# Shaping a minibinder against ribosomal protein uL6

An exposed leucine sits on a helix of the bacterial large ribosomal subunit protein uL6, a greasy spot in a site rich in lysine and arginine. This protein is the target, and the binder is a 75-residue miniprotein with four helices.

Target sequence: MSRIGKLPIEIPKGVKISYIDSNLMVEGPKGSLGRRIMSGVSIDLTDNTITVSRDNDGIKSRSAHGLTRTLINNMVTGVTTGFETALEINGVGYRAELKGDVLNLSLGYSHPINFQLPKGINVEVDKMTKLLVKGIDKELVGQTAAKIRAFRGPEPYKGKGVKYANETILRKAGKTGKK

Starting binder sequence: MKELLREILKIIEGESEGMLDEILEYALEYKNRKAKEGKLTEEEEEVVEIAREVYFGNEKAFMKLVDIIEKELSQ

Predicted complex (target, then binder):
Amino acid sequence: MSRIGKLPIEIPKGVKISYIDSNLMVEGPKGSLGRRIMSGVSIDLTDNTITVSRDNDGIKSRSAHGLTRTLINNMVTGVTTGFETALEINGVGYRAELKGDVLNLSLGYSHPINFQLPKGINVEVDKMTKLLVKGIDKELVGQTAAKIRAFRGPEPYKGKGVKYANETILRKAGKTGKK
Amino acid sequence: MKELLREILKIIEGESEGMLDEILEYALEYKNRKAKEGKLTEEEEEVVEIAREVYFGNEKAFMKLVDIIEKELSQ
Repeated sequence: MSRIGKLPIEIPKGVKISYIDSNLMVEGPKGSLGRRIMSGVSIDLTDNTITVSRDNDGIKSRSAHGLTRTLINNMVTGVTTGFETALEINGVGYRAELKGDVLNLSLGYSHPINFQLPKGINVEVDKMTKLLVKGIDKELVGQTAAKIRAFRGPEPYKGKGVKYANETILRKAGKTGKK
Repeated sequence: MKELLREILKIIEGESEGMLDEILEYALEYKNRKAKEGKLTEEEEEVVEIAREVYFGNEKAFMKLVDIIEKELSQ
């Protein structure tokens, strides 16, 4: 079994990290992120590495350790490269348009939806039907994409709605929708 | 379900840098395979949706997933 999760995390050039009272701050070329580190793990910060330690070998402790290490990597990646996730809109007449920081969605309801984008999130709209949700905070990117999809998730018969680009929709024959 | 959860647990125990990505990748592969066989359960679909929240770094979703694993795989 690989023990890569126990290795120190290398701090890239251009990234600065501070850890005070369980609060980790990560600064990079694209911005800054902060996170409170969960209990049950400890952080050891040197000039160029971060090491995450756990209290014991129980499943919850190993899980917290692995999660914490991954979240720190996400923060480092976010402030250097950024994150993005893609959505697709399917359906005749369904579309999106970006108006400043408000995403206007026509999804077949009696009126359009005006979704105020969170601070730190940019959405790129291509041909009114392909959305790329971008930001340095991976969780906020995901939450925003999920909210957009939730306005009208994909339905199983015609495949209409908002889906993640990597989401496969298995379409049903007929209209029963159950059994 | 146990097949799905056992593989996810192996990914967690591997503690890789890409742990959350690997969880979602596997969950989506599992969903696609089982759905084509007509064997995907509603409970398994719920786990896949949790894995997507986990992929985005939702701590609460991750600990919920760990709880599900412990409950279903306890011996």

Every structure and every effect on binding described here comes from computer prediction, not from measurement. Each candidate is made by editing the template, the best design so far, and is compared with it. Edits always belong to the binder.

## The central helix and its flanks

Binder L20, in helix 2, rests against that leucine, target L67, and nearby T70, while binder loop residue N58 only grazes target E139. What do L20H and N58H do together?

The modelled interface deteriorates, and the edits are dropped. H20 keeps the same partners, and H58 lies against target E139 and Q143. A polar ring may suit L67 less well than leucine does, but the two edits cannot be separated.

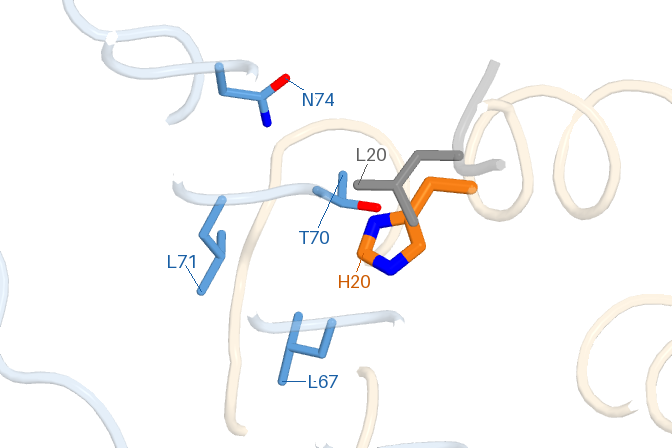
L20H is shown with the old side chain gray, the new one orange, and target L67, T70, L71 and N74 blue. Dashes in these pictures mark polar contacts in a single prediction; the discussion ignores those that don't recur across predictions.

In binder helix 3, R52 leans on target Y164 and hydrogen-bonds to N166. How does R52E fare?

The edit is predicted to be harmless, and the template stays. E52 has no lasting contact with the target, which suggests that the arginine's contacts contribute little.

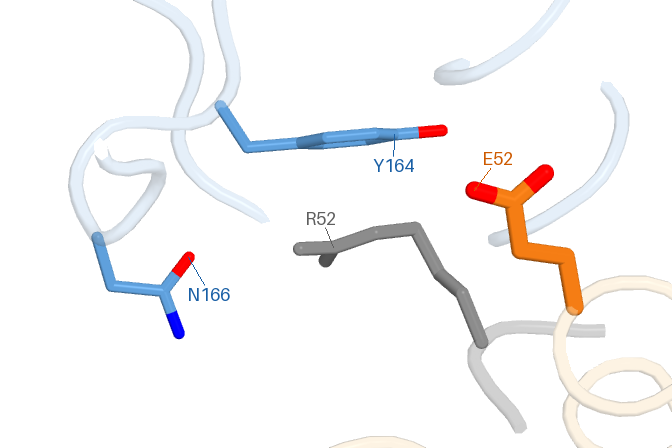
R52E is shown beside target Y164 and N166.

What if binder L20, lying on target L67 and T70, is changed alone, as L20Y?

This is predicted to be harmful, so leucine remains. Y20 keeps both partners and hydrogen-bonds to the L67 backbone, but binder D21 loses its salt bridge to target K138. The larger ring may disturb how helix 2 sits, at a cost that the new bond does not repay.

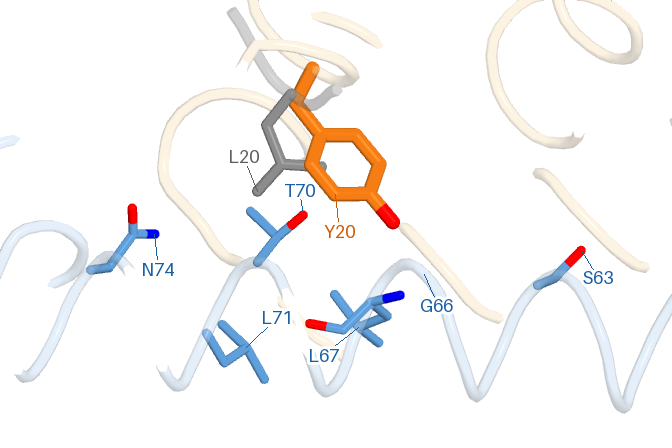
L20Y appears among target G66, L67, T70 and L71.

Binder loop residue G57 brushes target R35, L71 and E139. What follows from G57A?

The modelled interface is about the same, and the edit is not kept. A57 also brushes target N74, while binder E59 loses touch with target L71. There seems to be room for a methyl group but little for it to grip.

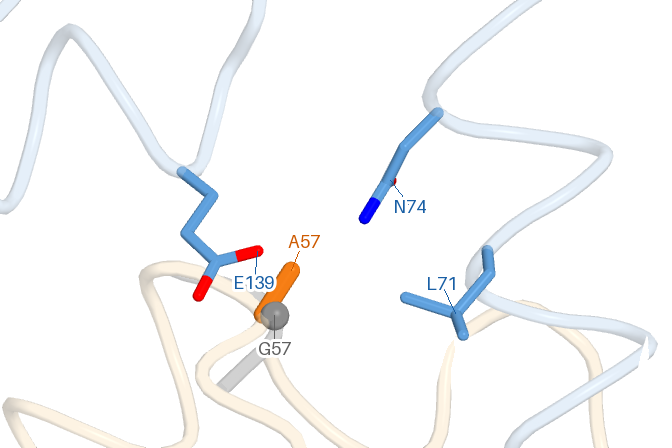
G57A is shown near target L71, N74 and E139.

In the binder's first loop, E17 makes only glancing contact with target I4, R69, T70 and N73. What does E17L do?

The modelled interface improves, and this candidate becomes the template. L17 settles against target I9, R69 and N73. Isoleucine and the hydrocarbon stem of arginine probably form a patch that suits leucine better than a carboxylate.

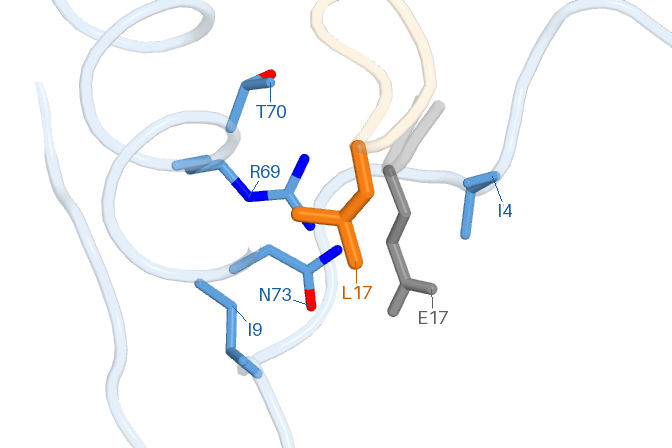
E17L is shown with target I4, I9, R69, T70 and N73.

## Around target K138

Binder F56, in helix 3, lies against target T85, K138 and G142 and shares a backbone hydrogen bond with E139. Binder F62, in helix 4, covers target S63 and L67. What comes of F56A with F62S?

The modelled interface deteriorates sharply, and both edits are discarded. The binder shifts: A56 touches target Q143 and bonds to it through the backbone, while S62 merely skims target M38 and L67. Binder L17 and L20 lose their packing on target I9 and L67, respectively. One or both rings probably help seat the binder.

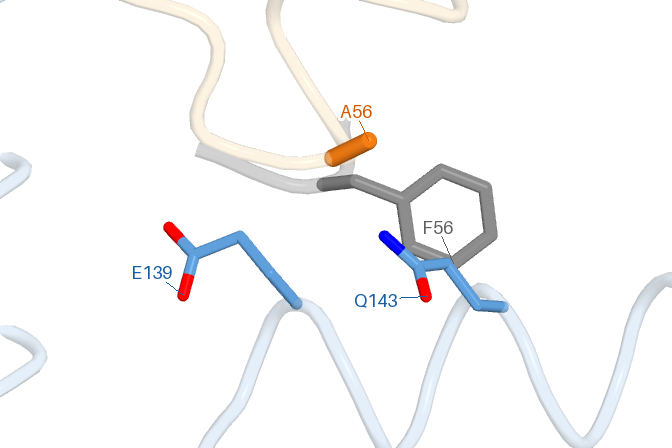
F56A is shown near target E139 and Q143, with the old binder laid onto the new pose.

Binder Y55, in helix 3, rests on target K138 and makes a backbone hydrogen bond to it. What is the effect of Y55R?

It is predicted to be harmless but is not adopted. R55 scarcely reaches K138, and binder R52 and F56 lose some packing, while binder E13 gains a salt bridge to target R62. These changes may offset one another.

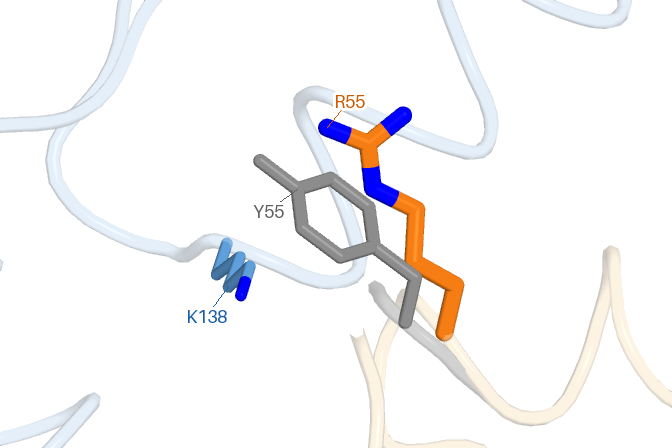
Y55R is shown next to target K138.

## The binder's first loop and second helix

Binder G14, in helix 1, grazes target K6, and binder N32, in helix 2, grazes target T168. How do G14E and N32E fare?

The modelled interface holds steady, and so does the template. E14 makes a backbone hydrogen bond to target S2, and E32 stays at the fringe of T168. Neither new acid forms a salt bridge, which may be why they add so little.

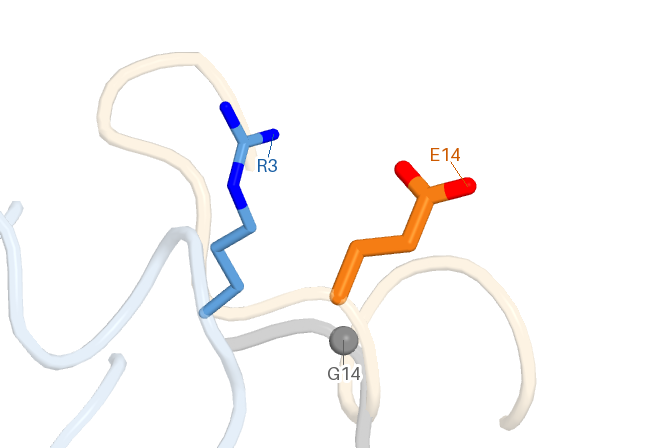
G14E is shown with target R3.

Binder L17 sits on target I9, R69 and N73, whereas binder K36, in helix 2, has no lasting contact. What happens with L17D and K36E?

The pair is predicted to be harmful and is set aside. D17 forms a salt bridge with target R69 but gives up the leucine's packing, and E36 just reaches target L170. Although the edits come together, the result fits the idea that nonpolar packing outweighs charge pairing at position 17.

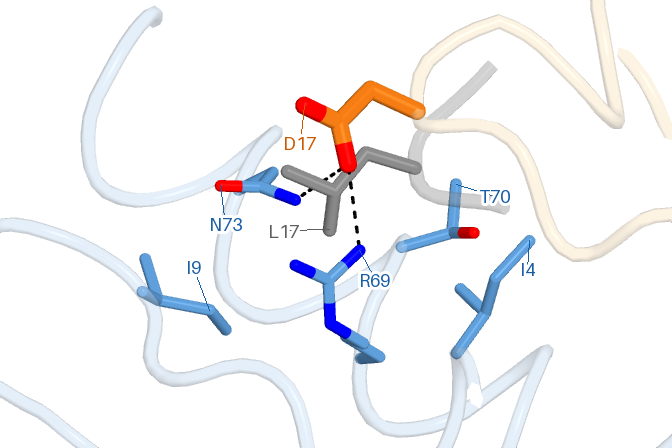
L17D appears among target I4, I9, R69, T70 and N73.

## The two sides of the site

Binder K31, in helix 2, has no regular partner, while binder F56 lies on target T85, K138 and G142. What do K31R and F56W bring?

Together they are predicted to be helpful, and both enter the template. R31 hydrogen-bonds to the backbone of target T168 and rests on L170. W56 keeps the phenylalanine's contacts and adds target V141. The broader ring, the arginine's reach or both could explain the gain.

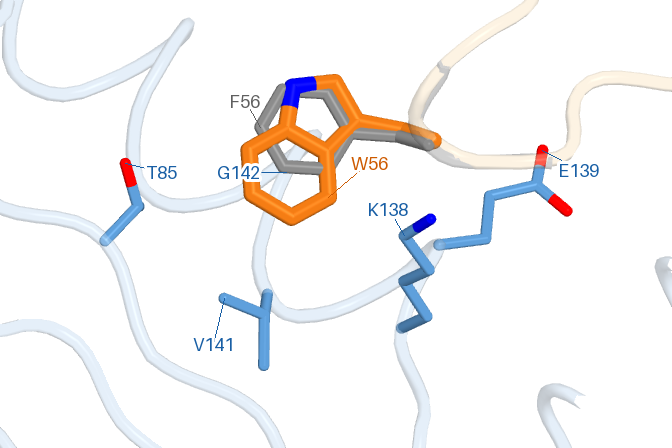
F56W is shown against target T85, K138, E139, V141 and G142.

Binder loop residue E15 forms salt bridges with target K6, R54 and R62 and hydrogen bonds with H65 and R69. Binder E13, in helix 1, touches target R62, binder L20 covers target L67 and T70, and binder E45, in helix 3, has no steady partner. What results from E13S, E15H, L20W and E45K?

The modelled interface deteriorates greatly, and none is kept. H15 touches target G5 and R62 but makes no salt bridges. S13 hydrogen-bonds to target R62, W20 adds target L71, and K45 stays unengaged. Losing the acid at position 15 is a plausible cause, though a ring at position 20 may also contribute.

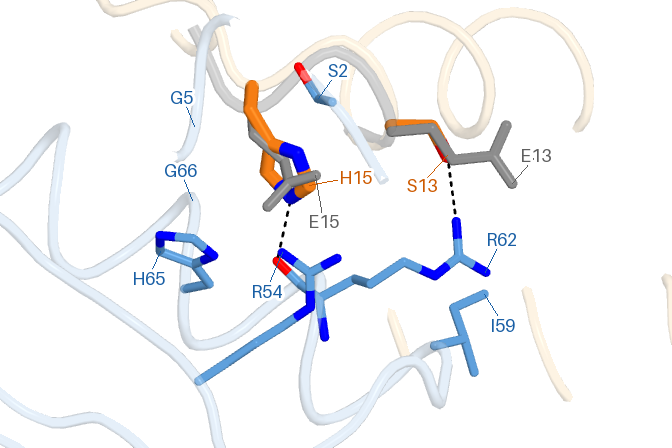
E15H and E13S are shown with target G5, R54, R62 and H65.

Binder Y55 still lies against target K138, with a backbone hydrogen bond to it. How does Y55E turn out?

The modelled interface improves, and the edit is carried forward. E55 keeps the backbone bond and adds a salt bridge to K138, while binder W56 gains packing on target E139, Q143 and A146. Since arginine was tolerated here, the charge pair looks like a bonus rather than a requirement.

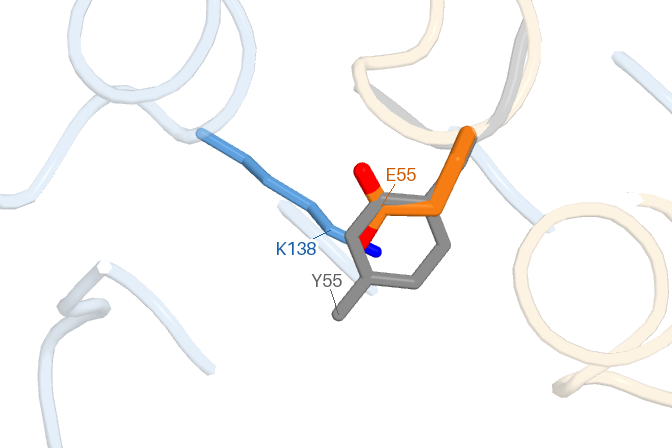
Y55E is shown next to target K138.

## The binder's fourth helix and first loop

Binder M63, in helix 4, skims target M38 and K60, and binder loop residue S16 skims target R69 and T70. Binder N32 now rests on target T168, and binder G14 has no lasting contact. What do G14L, S16E, N32T and M63W do together?

The set is predicted to be helpful and joins the template. W63 lies across target K60, S63 and A64, and L14 makes a backbone hydrogen bond to target K6. E16 and T32 touch the target only lightly. The tryptophan's added surface is an appealing explanation, but no candidate tests it alone.

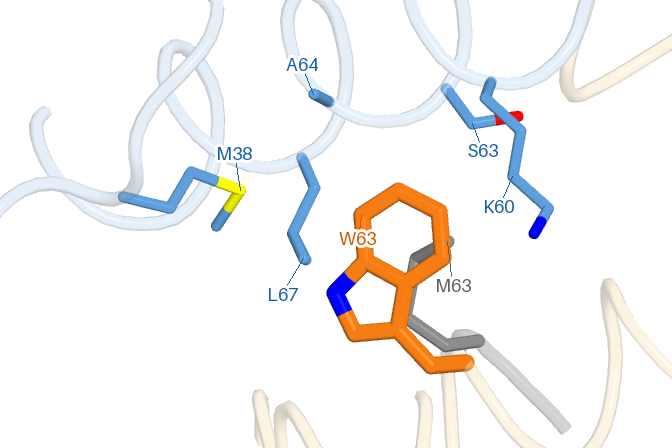
M63W is shown with target M38, K60, S63, A64 and L67.

One turn further along helix 4, binder V66 leans on target K60. What does V66T change?

The modelled interface is essentially unchanged, and valine stays. T66 only brushes target S63, and binder W63 and E70 lose their packing and salt bridge, respectively, with target K60. The contacts do not explain why these losses cost so little.

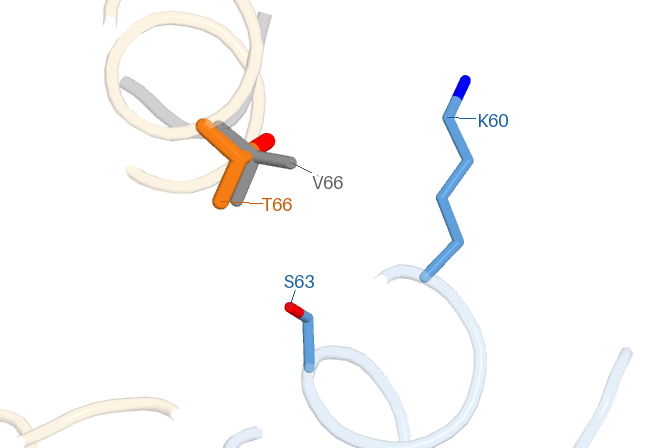
V66T is shown near target K60 and S63.

Binder E15 pairs with target R54, touches K6 and R62, and hydrogen-bonds to H65 and R69. Binder L17 covers target I9, R69 and N73. What follows from E15W with L17S?

The pair is predicted to be very harmful and is dropped. W15 lies on target G5, H65 and G66 without the glutamate's polar bonds, and S17 hardly touches the target. Either the lost charge pairing or the lost packing could be responsible, or both.

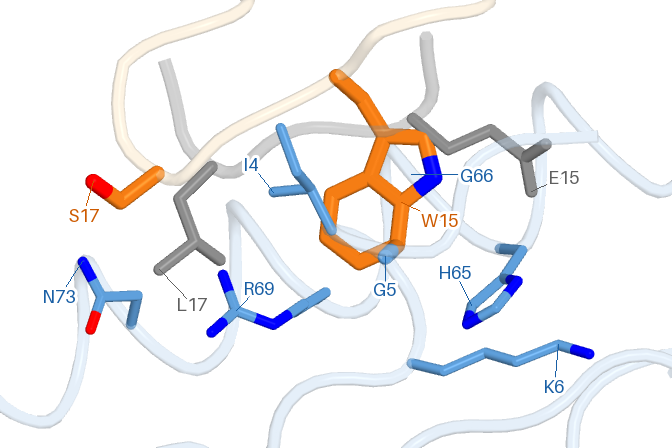
E15W and L17S appear with target G5, H65, G66, R69 and N73.

Binder E15 has those same partners around target R54, and binder G57 grazes target R35, L71 and E139. How do E15I and G57A fare?

The modelled interface deteriorates severely, leaving the template as it is. I15 makes no lasting contact, A57 stays peripheral, and binder M19 and L20 come off target L67. Because G57A alone was predicted to be harmless on an earlier template, E15I is the likely cause: isoleucine cannot replace an acid among basic side chains.

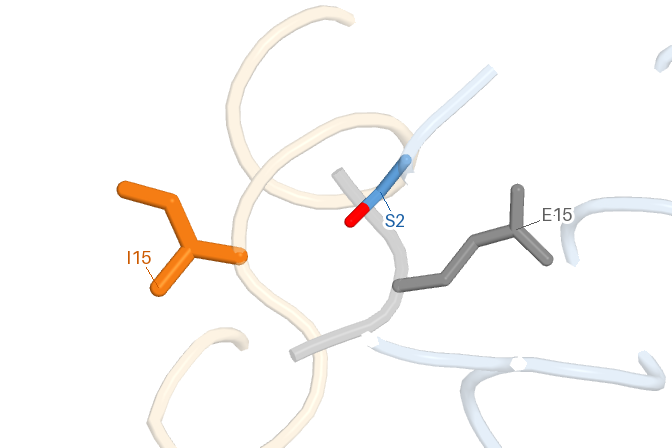
E15I is shown with target S2, with the old binder laid onto the new pose.

## The whole interface

The best design carries G14L, S16E, E17L, K31R, N32T, Y55E, F56W and M63W. Its modelled interface improves greatly on the starting one and is predicted with confidence.

Final binder sequence: MKELLREILKIIELEELGMLDEILEYALEYRTRKAKEGKLTEEEEEVVEIAREVEWGNEKAFWKLVDIIEKELSQ

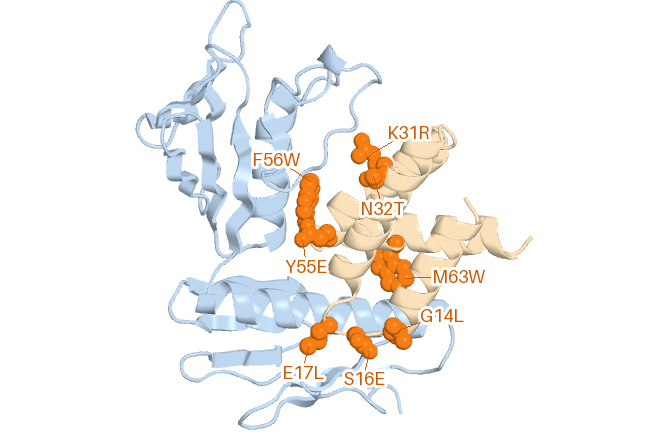
The final complex is shown with the target pale blue, the binder pale orange, and side chains that differ from the start as orange spheres.

The predictions favor glutamate at binder position 15, among target K6, R54, R62 and H65, and at position 55, opposite target K138. They favor leucine at position 17, against target I9, and at position 20, against target L67 and T70. Large aromatic side chains appear to suit binder positions 56, 62 and 63, although that evidence comes from combined edits. Binder positions 52, 57 and 66 tolerate the substitutions tried.

The predictions argue against removing the acid at position 15, placing a polar residue at 17, putting a ring at 20, or shrinking 56 and 62 together. On this target, a new hydrogen bond or salt bridge looks most useful when the surrounding packing survives.